Editing a nanobody against a DUF4174 protein

The target is a DUF4174 domain-containing protein from Alphaproteobacteria: MLGLAAVVAGPVLAQKTAPQGWLLQEQVMSGINDLTLAWYAPGSGDVLAAFNCQKGYSDVVFTAYTDRPKAGTKAAKLALKNGMQHVVMEAISGDMHGRYSVGGITSFQSELVDLLKGPFTILVDGVEVGRFSTTTAQKEFDRIIAACPPRAARN

The starting binder is a nanobody, numbered sequentially rather than by an antibody scheme: QVQLVETGGGLVQAGGSLRLSCAASGRTISTYSMAWFRQAPGTEREFVALINPDGSTLYADSVKGRFVISRDNDKNMAYLQMNSLKSEDTAIYYCGADKSSDVLRWWRGPDIDYWGQGTQVTVSS

Predicted structure:
Amino acid sequence: MLGLAAVVAGPVLAQKTAPQGWLLQEQVMSGINDLTLAWYAPGSGDVLAAFNCQKGYSDVVFTAYTDRPKAGTKAAKLALKNGMQHVVMEAISGDMHGRYSVGGITSFQSELVDLLKGPFTILVDGVEVGRFSTTTAQKEFDRIIAACPPRAARN
Amino acid sequence: QVQLVETGGGLVQAGGSLRLSCAASGRTISTYSMAWFRQAPGTEREFVALINPDGSTLYADSVKGRFVISRDNDKNMAYLQMNSLKSEDTAIYYCGADKSSDVLRWWRGPDIDYWGQGTQVTVSS
């Protein structure tokens, strides 16, 4: 009767643990190898930030999920910043499951890669909306960066 | 239900221009985000451009500065003006519509509400 042991260590107990911190999901979607590296808030399990790319393509989607700003303005810029680096992208705001989202397209060029080696701040139109660190997820960041190299310069 | 029909595809020489149209029917698209995707032979569908109901736009890096997405809600239309065309722009172009404006949902693509059947664009060198 493994039912009692399964209750203690079974899949139901594993499913009760909400994801937290940076988690990398790689899956094939319609023939595309999709990589999503998302930050899950401790406790709630809400995604607060995500990087997404499709293996072999240079475009990287970055999305932040944050509190809705005062009405009447739409987001135009999304940035990631630390003491040395300031990566800016054009942004578009949206709604996802009742939550305000701000997303943009960037690439894993050297400035962004260097920024992702440590702590960084997310800015929406210059206003800080979150702080994150990569120190517990360096392998995951290395994997998504390697999967989606930036576009080579054209001659 | 919304039905989307793309038109305006064709053969064009490199450096040329085309304007694609996406005609929507069944209901007004004024509250929908609209997007263009493309698929070249032997590849998967890739994001090209997105326009929200408020007119905000986002472009894939490969088309930024060359392509312009627009909409005309009174005519229930979305458009893609394609300039400075390159051979790598050769693809079937698809119009999509969805109530969500979330970039990640659009980027990943497969679960958005409505798709058109596509129009072929061929760029000769």

All structures and binding changes here are computed predictions, not measurements.

The first step is L58Y, in the binder's CDR2, where Leu58 rests against target Ile92, Gly104 and Ile105. Once L58Y is introduced, the predicted interaction weakens. Tyr58 meets target Ala91 and Ile92 instead, and binder Asn52 and Ser56 lose their hold on Ile92. The larger ring probably displaces its neighbors.

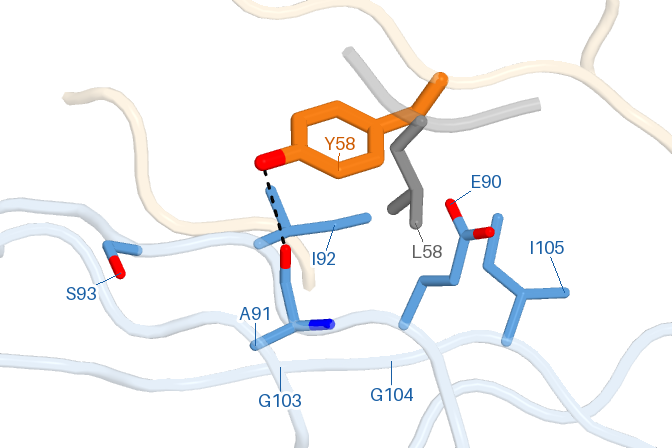
L58Y, with the old side chain gray, the new one orange, and target residues including Ala91, Ile92 and Ile105 blue. The close-ups each come from a single predicted structure, whose polar contacts are dashed; the discussion ignores those that don't recur across predictions.

Next, L50R replaces a CDR2 leucine that also touches target Ile92. The model predicts greatly impaired binding. Arg50 finds no steady partner, and the binder loses hydrogen bonds to the target backbone at Ser93 and Asp95. A long, charged side chain seems ill suited to this hydrophobic spot.

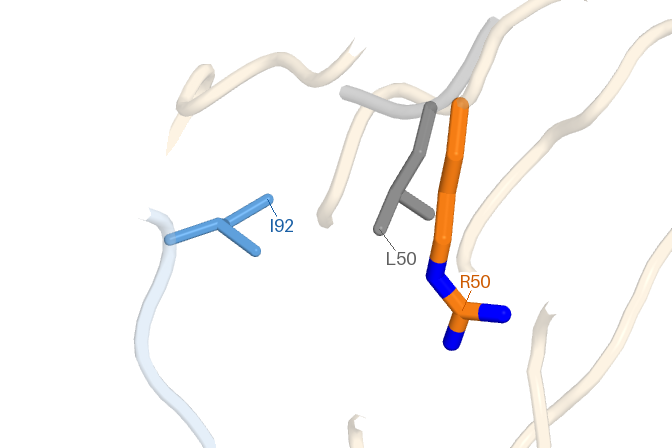
L50R beside target Ile92.

S100T changes a CDR3 serine that hydrogen-bonds to the backbone of target Asp95. Grafting it onto the running best leaves the predicted grip about the same. Thr100 only grazes target Asp95 and His97, suggesting the lost bond matters little. The starting design remains the running best.

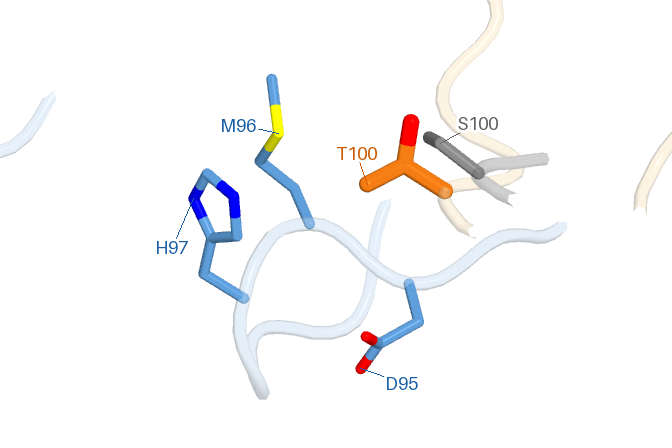
S100T near target Asp95, Met96 and His97.

In CDR2, N52L replaces an asparagine that touches target Ile92 and hydrogen-bonds to the backbone of Ser93. With N52L, the modelled complex seems more tightly bound. Leu52 gives up the bond but stays against Ile92, and binder Trp107 picks up target Cys53 and Gln54. A better hydrophobic match likely outweighs the polar contact. N52L joins the running best.

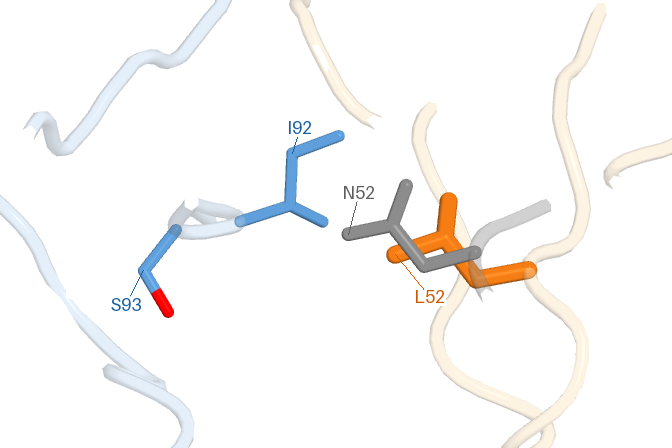
N52L beside target Ile92 and Ser93.

The next step pairs L52F with Y59F in CDR2. Leu52 lies against target Ile92, while Tyr59 just brushes target Ile105. Once both are introduced, the computed interaction weakens, and neither is kept. Phe52 touches target Ile92 and Ser93, Phe59 stays marginal, and binder Trp107 loses its recent gains. The ring at 52 may be too bulky, though the two edits cannot be separated.

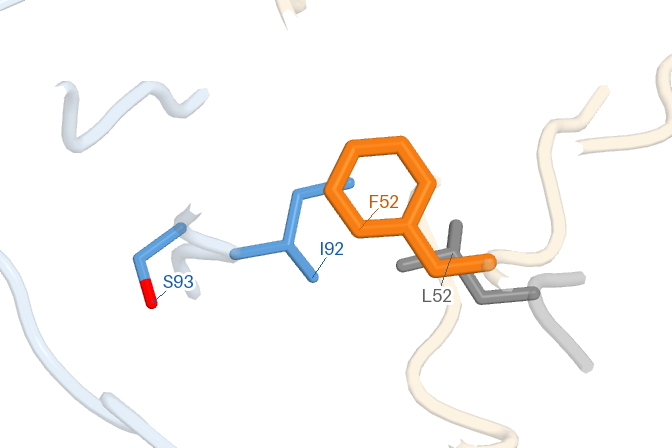
L52F beside target Ile92 and Ser93.

L50Y and L58K change two CDR2 leucines: Leu50 now only skims target Ile92, while Leu58 contacts both Ile92 and Ile105. The model's verdict is severely impaired binding. It cannot place the variant reliably, so there are no new contacts to read. Crowding at 50 or a charge on the hydrophobic patch could be responsible.

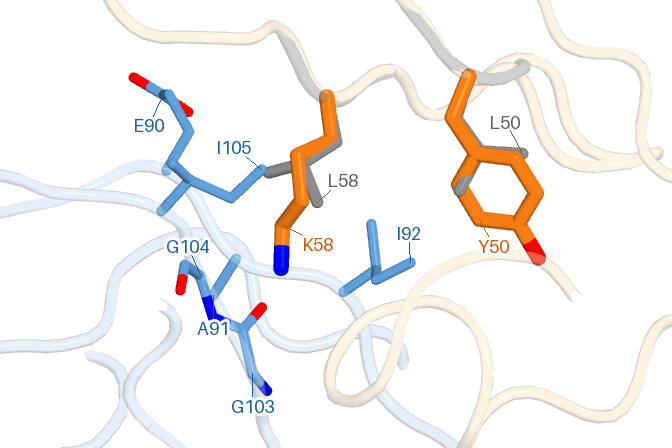
L50Y and L58K laid onto the earlier design's pose, near target Ile92 and Ile105.

D54Q and W107L come together. Asp54, in CDR2, scarcely reaches target Lys74. Trp107, in CDR3, covers target Asn52, Cys53, Gln54, Asp59 and Val61, and hydrogen-bonds to Asp59. Grafting the pair onto the running best greatly loosens its predicted grip. Gln54 bonds to the backbone of target Thr73, but Leu107 retains only Val61. Losing the broad aromatic face is a plausible cause, although neither edit is tested alone.

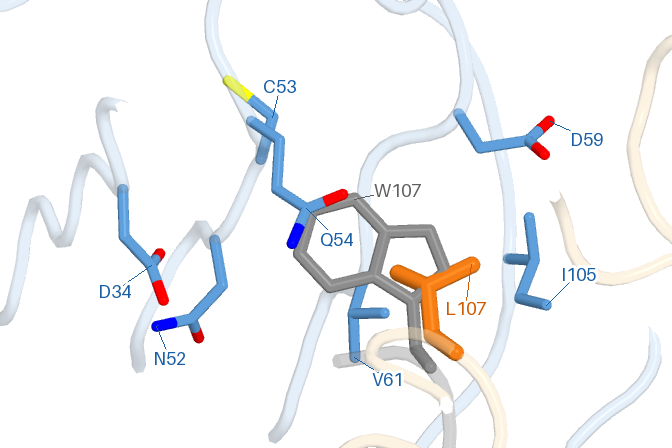
W107L among target Asn52, Cys53, Gln54, Asp59 and Val61.

S101G and P110F both fall in CDR3. Binder Ser101 grazes target Ile92, Ser93 and Gly94, and Pro110 has no consistent partner. With these edits, the modelled complex seems more tightly bound. Gly101 makes only faint contacts, while Phe110 settles against target Met29, Ile32 and Asp34. The ring may supply a new hydrophobic anchor and glycine may relax the loop, but their shares are unknown. Both are carried forward.

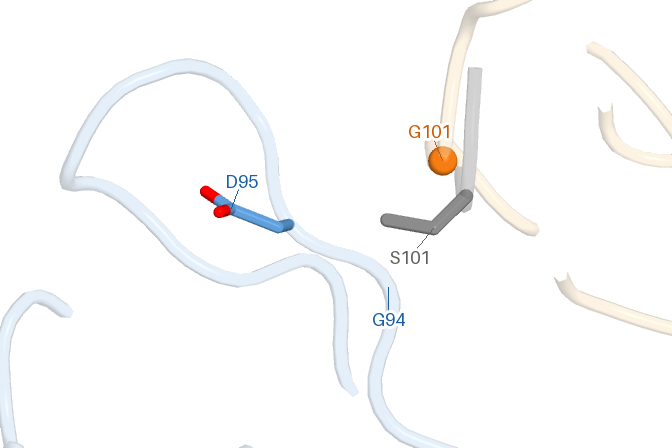
S101G near target Gly94 and Asp95, with the old binder laid onto the new pose.

L52Q and G101K replace the leucine on target Ile92 and the glycine lying near target Gly94 to Met96. Once they are introduced, the predicted interaction weakens sharply. Gln52 keeps Ile92 and restores the bond to the target's Ser93 backbone, and Lys101 touches Gly94. However, binder Leu50 and Ser56 leave Ile92, and binder Asp102 loses its bond to target Ser101. This fits a preference for a nonpolar residue at 52, though the lysine may also hurt.

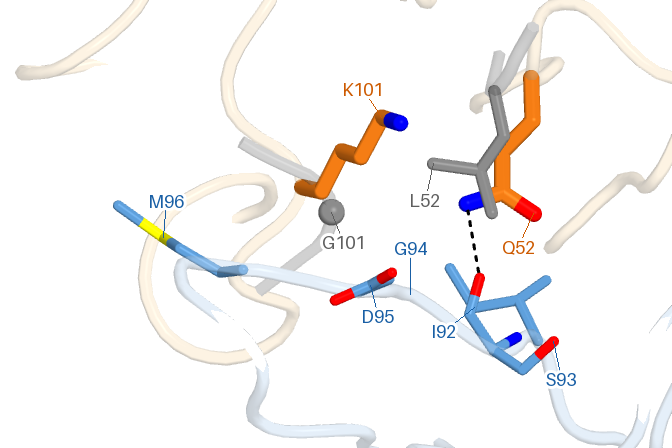
L52Q and G101K along target Ile92 to Met96.

Next come S56W and D102Y. Ser56, in CDR2, touches target Ile92. Asp102, in CDR3, hydrogen-bonds to target Tyr65 and Ser101 and lies against Met96. The model returns greatly impaired binding, with no dependable arrangement of the complex. Either large ring might crowd the interface, and tyrosine removes a carboxylate well suited to accepting hydrogen bonds.

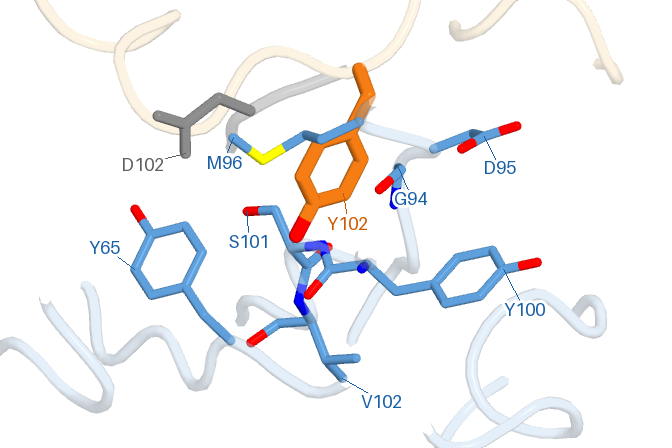
D102Y laid onto the earlier design's pose, near target Tyr65, Met96 and Ser101.

L50M and G101E change the CDR2 leucine touching target Ile92 and the CDR3 glycine skimming target Gly94 and Asp95. Adding them to the running best improves its predicted grip. Met50 stays on Ile92, while Glu101 presses against Gly94 and Asp95 and hydrogen-bonds to the latter's backbone. The binder's framework Arg45 also reaches target Ile32. Methionine probably preserves the hydrophobic fit while glutamate adds reach, but the credit belongs to the pair. Both are kept.

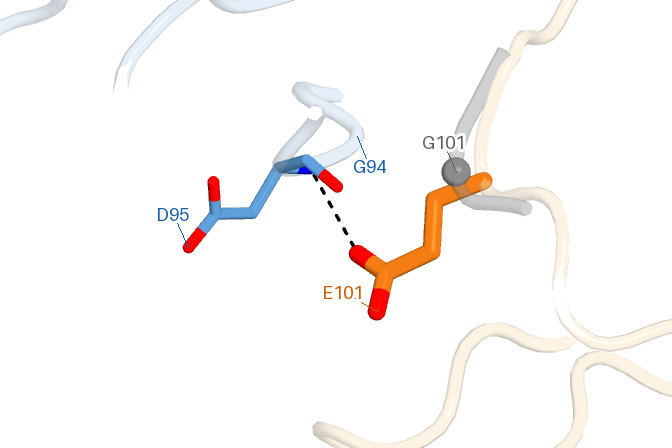
G101E beside target Gly94 and Asp95.

L104M and W107F are both in CDR3. Leu104 touches target Asn52, while Trp107 now hydrogen-bonds to that residue and covers it along with Asp59, Val61 and Ile105. With these edits, the modelled complex seems about as tightly bound. Phe107 covers the same residues without the bond, and Met104 adds target Ala50, Phe51 and Val61. A smaller aromatic ring may suffice, or methionine may compensate. The running best stays as it is.

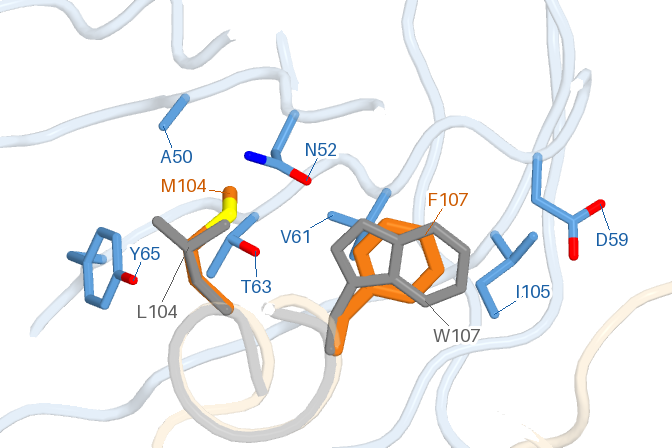
L104M and W107F among target Ala50, Asn52, Asp59, Val61 and Ile105.

L58I and D102G alter the leucine spanning target Ile92 and Ile105 and the aspartate bonded to target Tyr65 and Ser101. Once both are introduced, the computed interaction becomes far weaker, and no reliable placement emerges. Glycine cannot make the aspartate's side-chain bonds, which is a likely cost, although isoleucine's different branching could contribute.

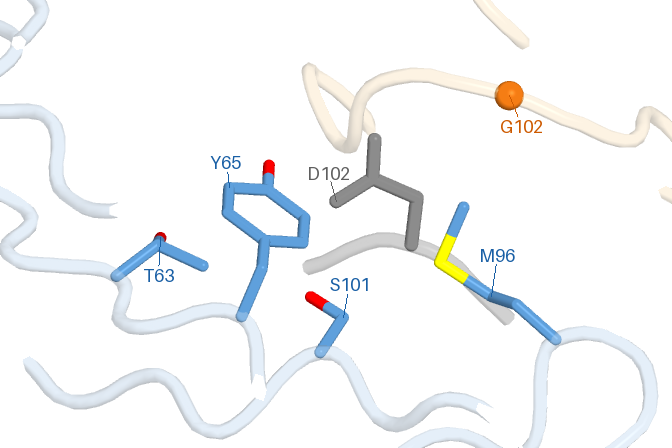
D102G laid onto the earlier design's pose, near target Tyr65, Met96 and Ser101.

D102Y now comes alone, replacing that same partner of target Tyr65 and Ser101. The model predicts heavily impaired binding. The nanobody shifts, and Tyr102 lands on target Met1, Gly94 and Asp95. Because the edit is isolated, it offers the clearest evidence that this polar site prefers a compact hydrogen-bond acceptor to a large ring.

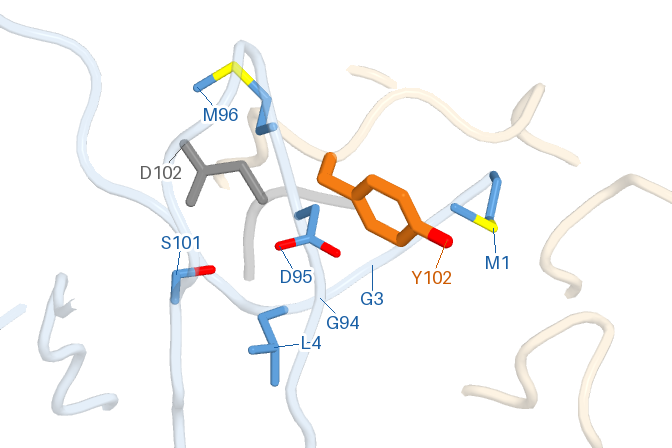
D102Y with target Met1, Gly94, Asp95, Met96 and Ser101.

R108D changes a CDR3 arginine that forms a salt bridge with target Asp34 and touches target Asn52. Grafting it onto the running best drastically loosens the predicted grip, leaving the binder's position uncertain. The reversed charge probably turns attraction to Asp34 into repulsion.

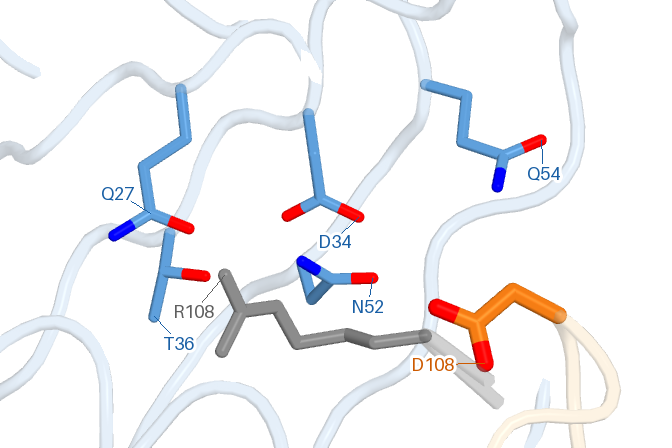
R108D near target Asp34 and Asn52.

Another step combines L52I with W107F. Binder Leu52 sits on target Ile92, and Trp107 spans target Asn52, Asp59, Val61 and Ile105. With this pair, the modelled complex seems about as firmly bound, and the edits are not kept. Ile52 touches target Lys74 and Ile92, while Phe107 holds only Asp59 and Val61. Both swaps conserve the side chain's character, which may explain the tolerance.

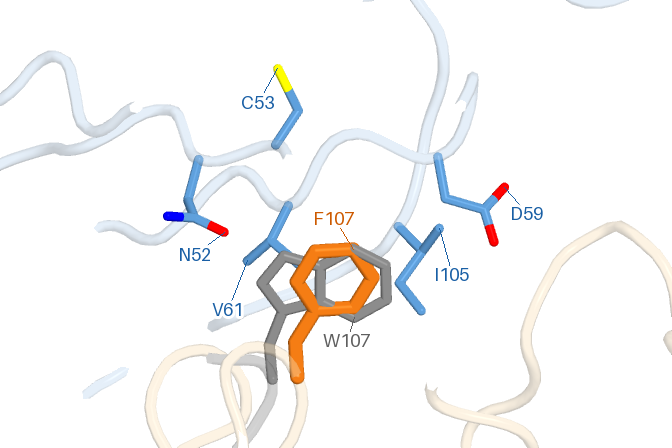
W107F among target Asn52, Asp59, Val61 and Ile105.

E101T and F110P replace the CDR3 glutamate on target Gly94 and Asp95 and the phenylalanine on target Met29, Ile32 and Asp34. Once they are introduced, the predicted interaction weakens greatly. Thr101 merely brushes the target and Pro110 makes no lasting contact. Two footholds disappear together, so either or both may account for the drop.

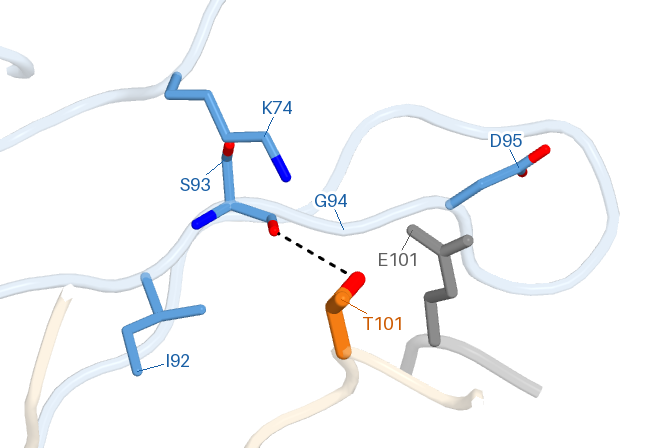
E101T near target Lys74 and Ile92 to Asp95.

The best design overall carries L50M, N52L, S101E and P110F. It has a confidently modelled interface and is predicted to bind far better than the start: QVQLVETGGGLVQAGGSLRLSCAASGRTISTYSMAWFRQAPGTEREFVAMILPDGSTLYADSVKGRFVISRDNDKNMAYLQMNSLKSEDTAIYYCGADKSEDVLRWWRGFDIDYWGQGTQVTVSS

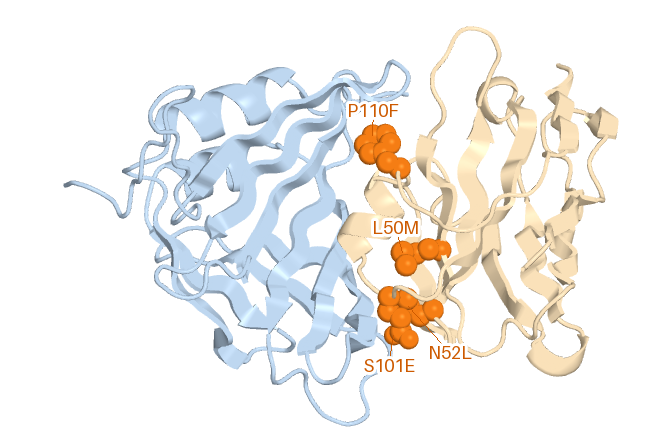
The final complex, with the target pale blue, the binder pale orange, and side chains that differ from the start as orange spheres.

The predictions favor medium-sized, nonaromatic hydrophobic side chains at binder positions 50, 52 and 58, gathered around target Ile92 and, for 58, Ile105. Every variant that puts a ring or a charge at these positions fares worse, and at 52 a nonpolar fit appears more valuable than a hydrogen bond to the target backbone.

In CDR3, they favor Asp102 facing target Tyr65 and Ser101, Arg108 paired with target Asp34, and an aromatic ring at 107, either tryptophan or phenylalanine, over target Asp59 and Val61. Glu101 reaching the target's Asp95 backbone and Phe110 covering target Met29 and Ile32 also look useful, though each is tested only alongside another edit. The changes to avoid, on these predictions, are tyrosine at binder position 102 and a negative charge at 108, and, less certainly, glycine at 102 or leucine at 107.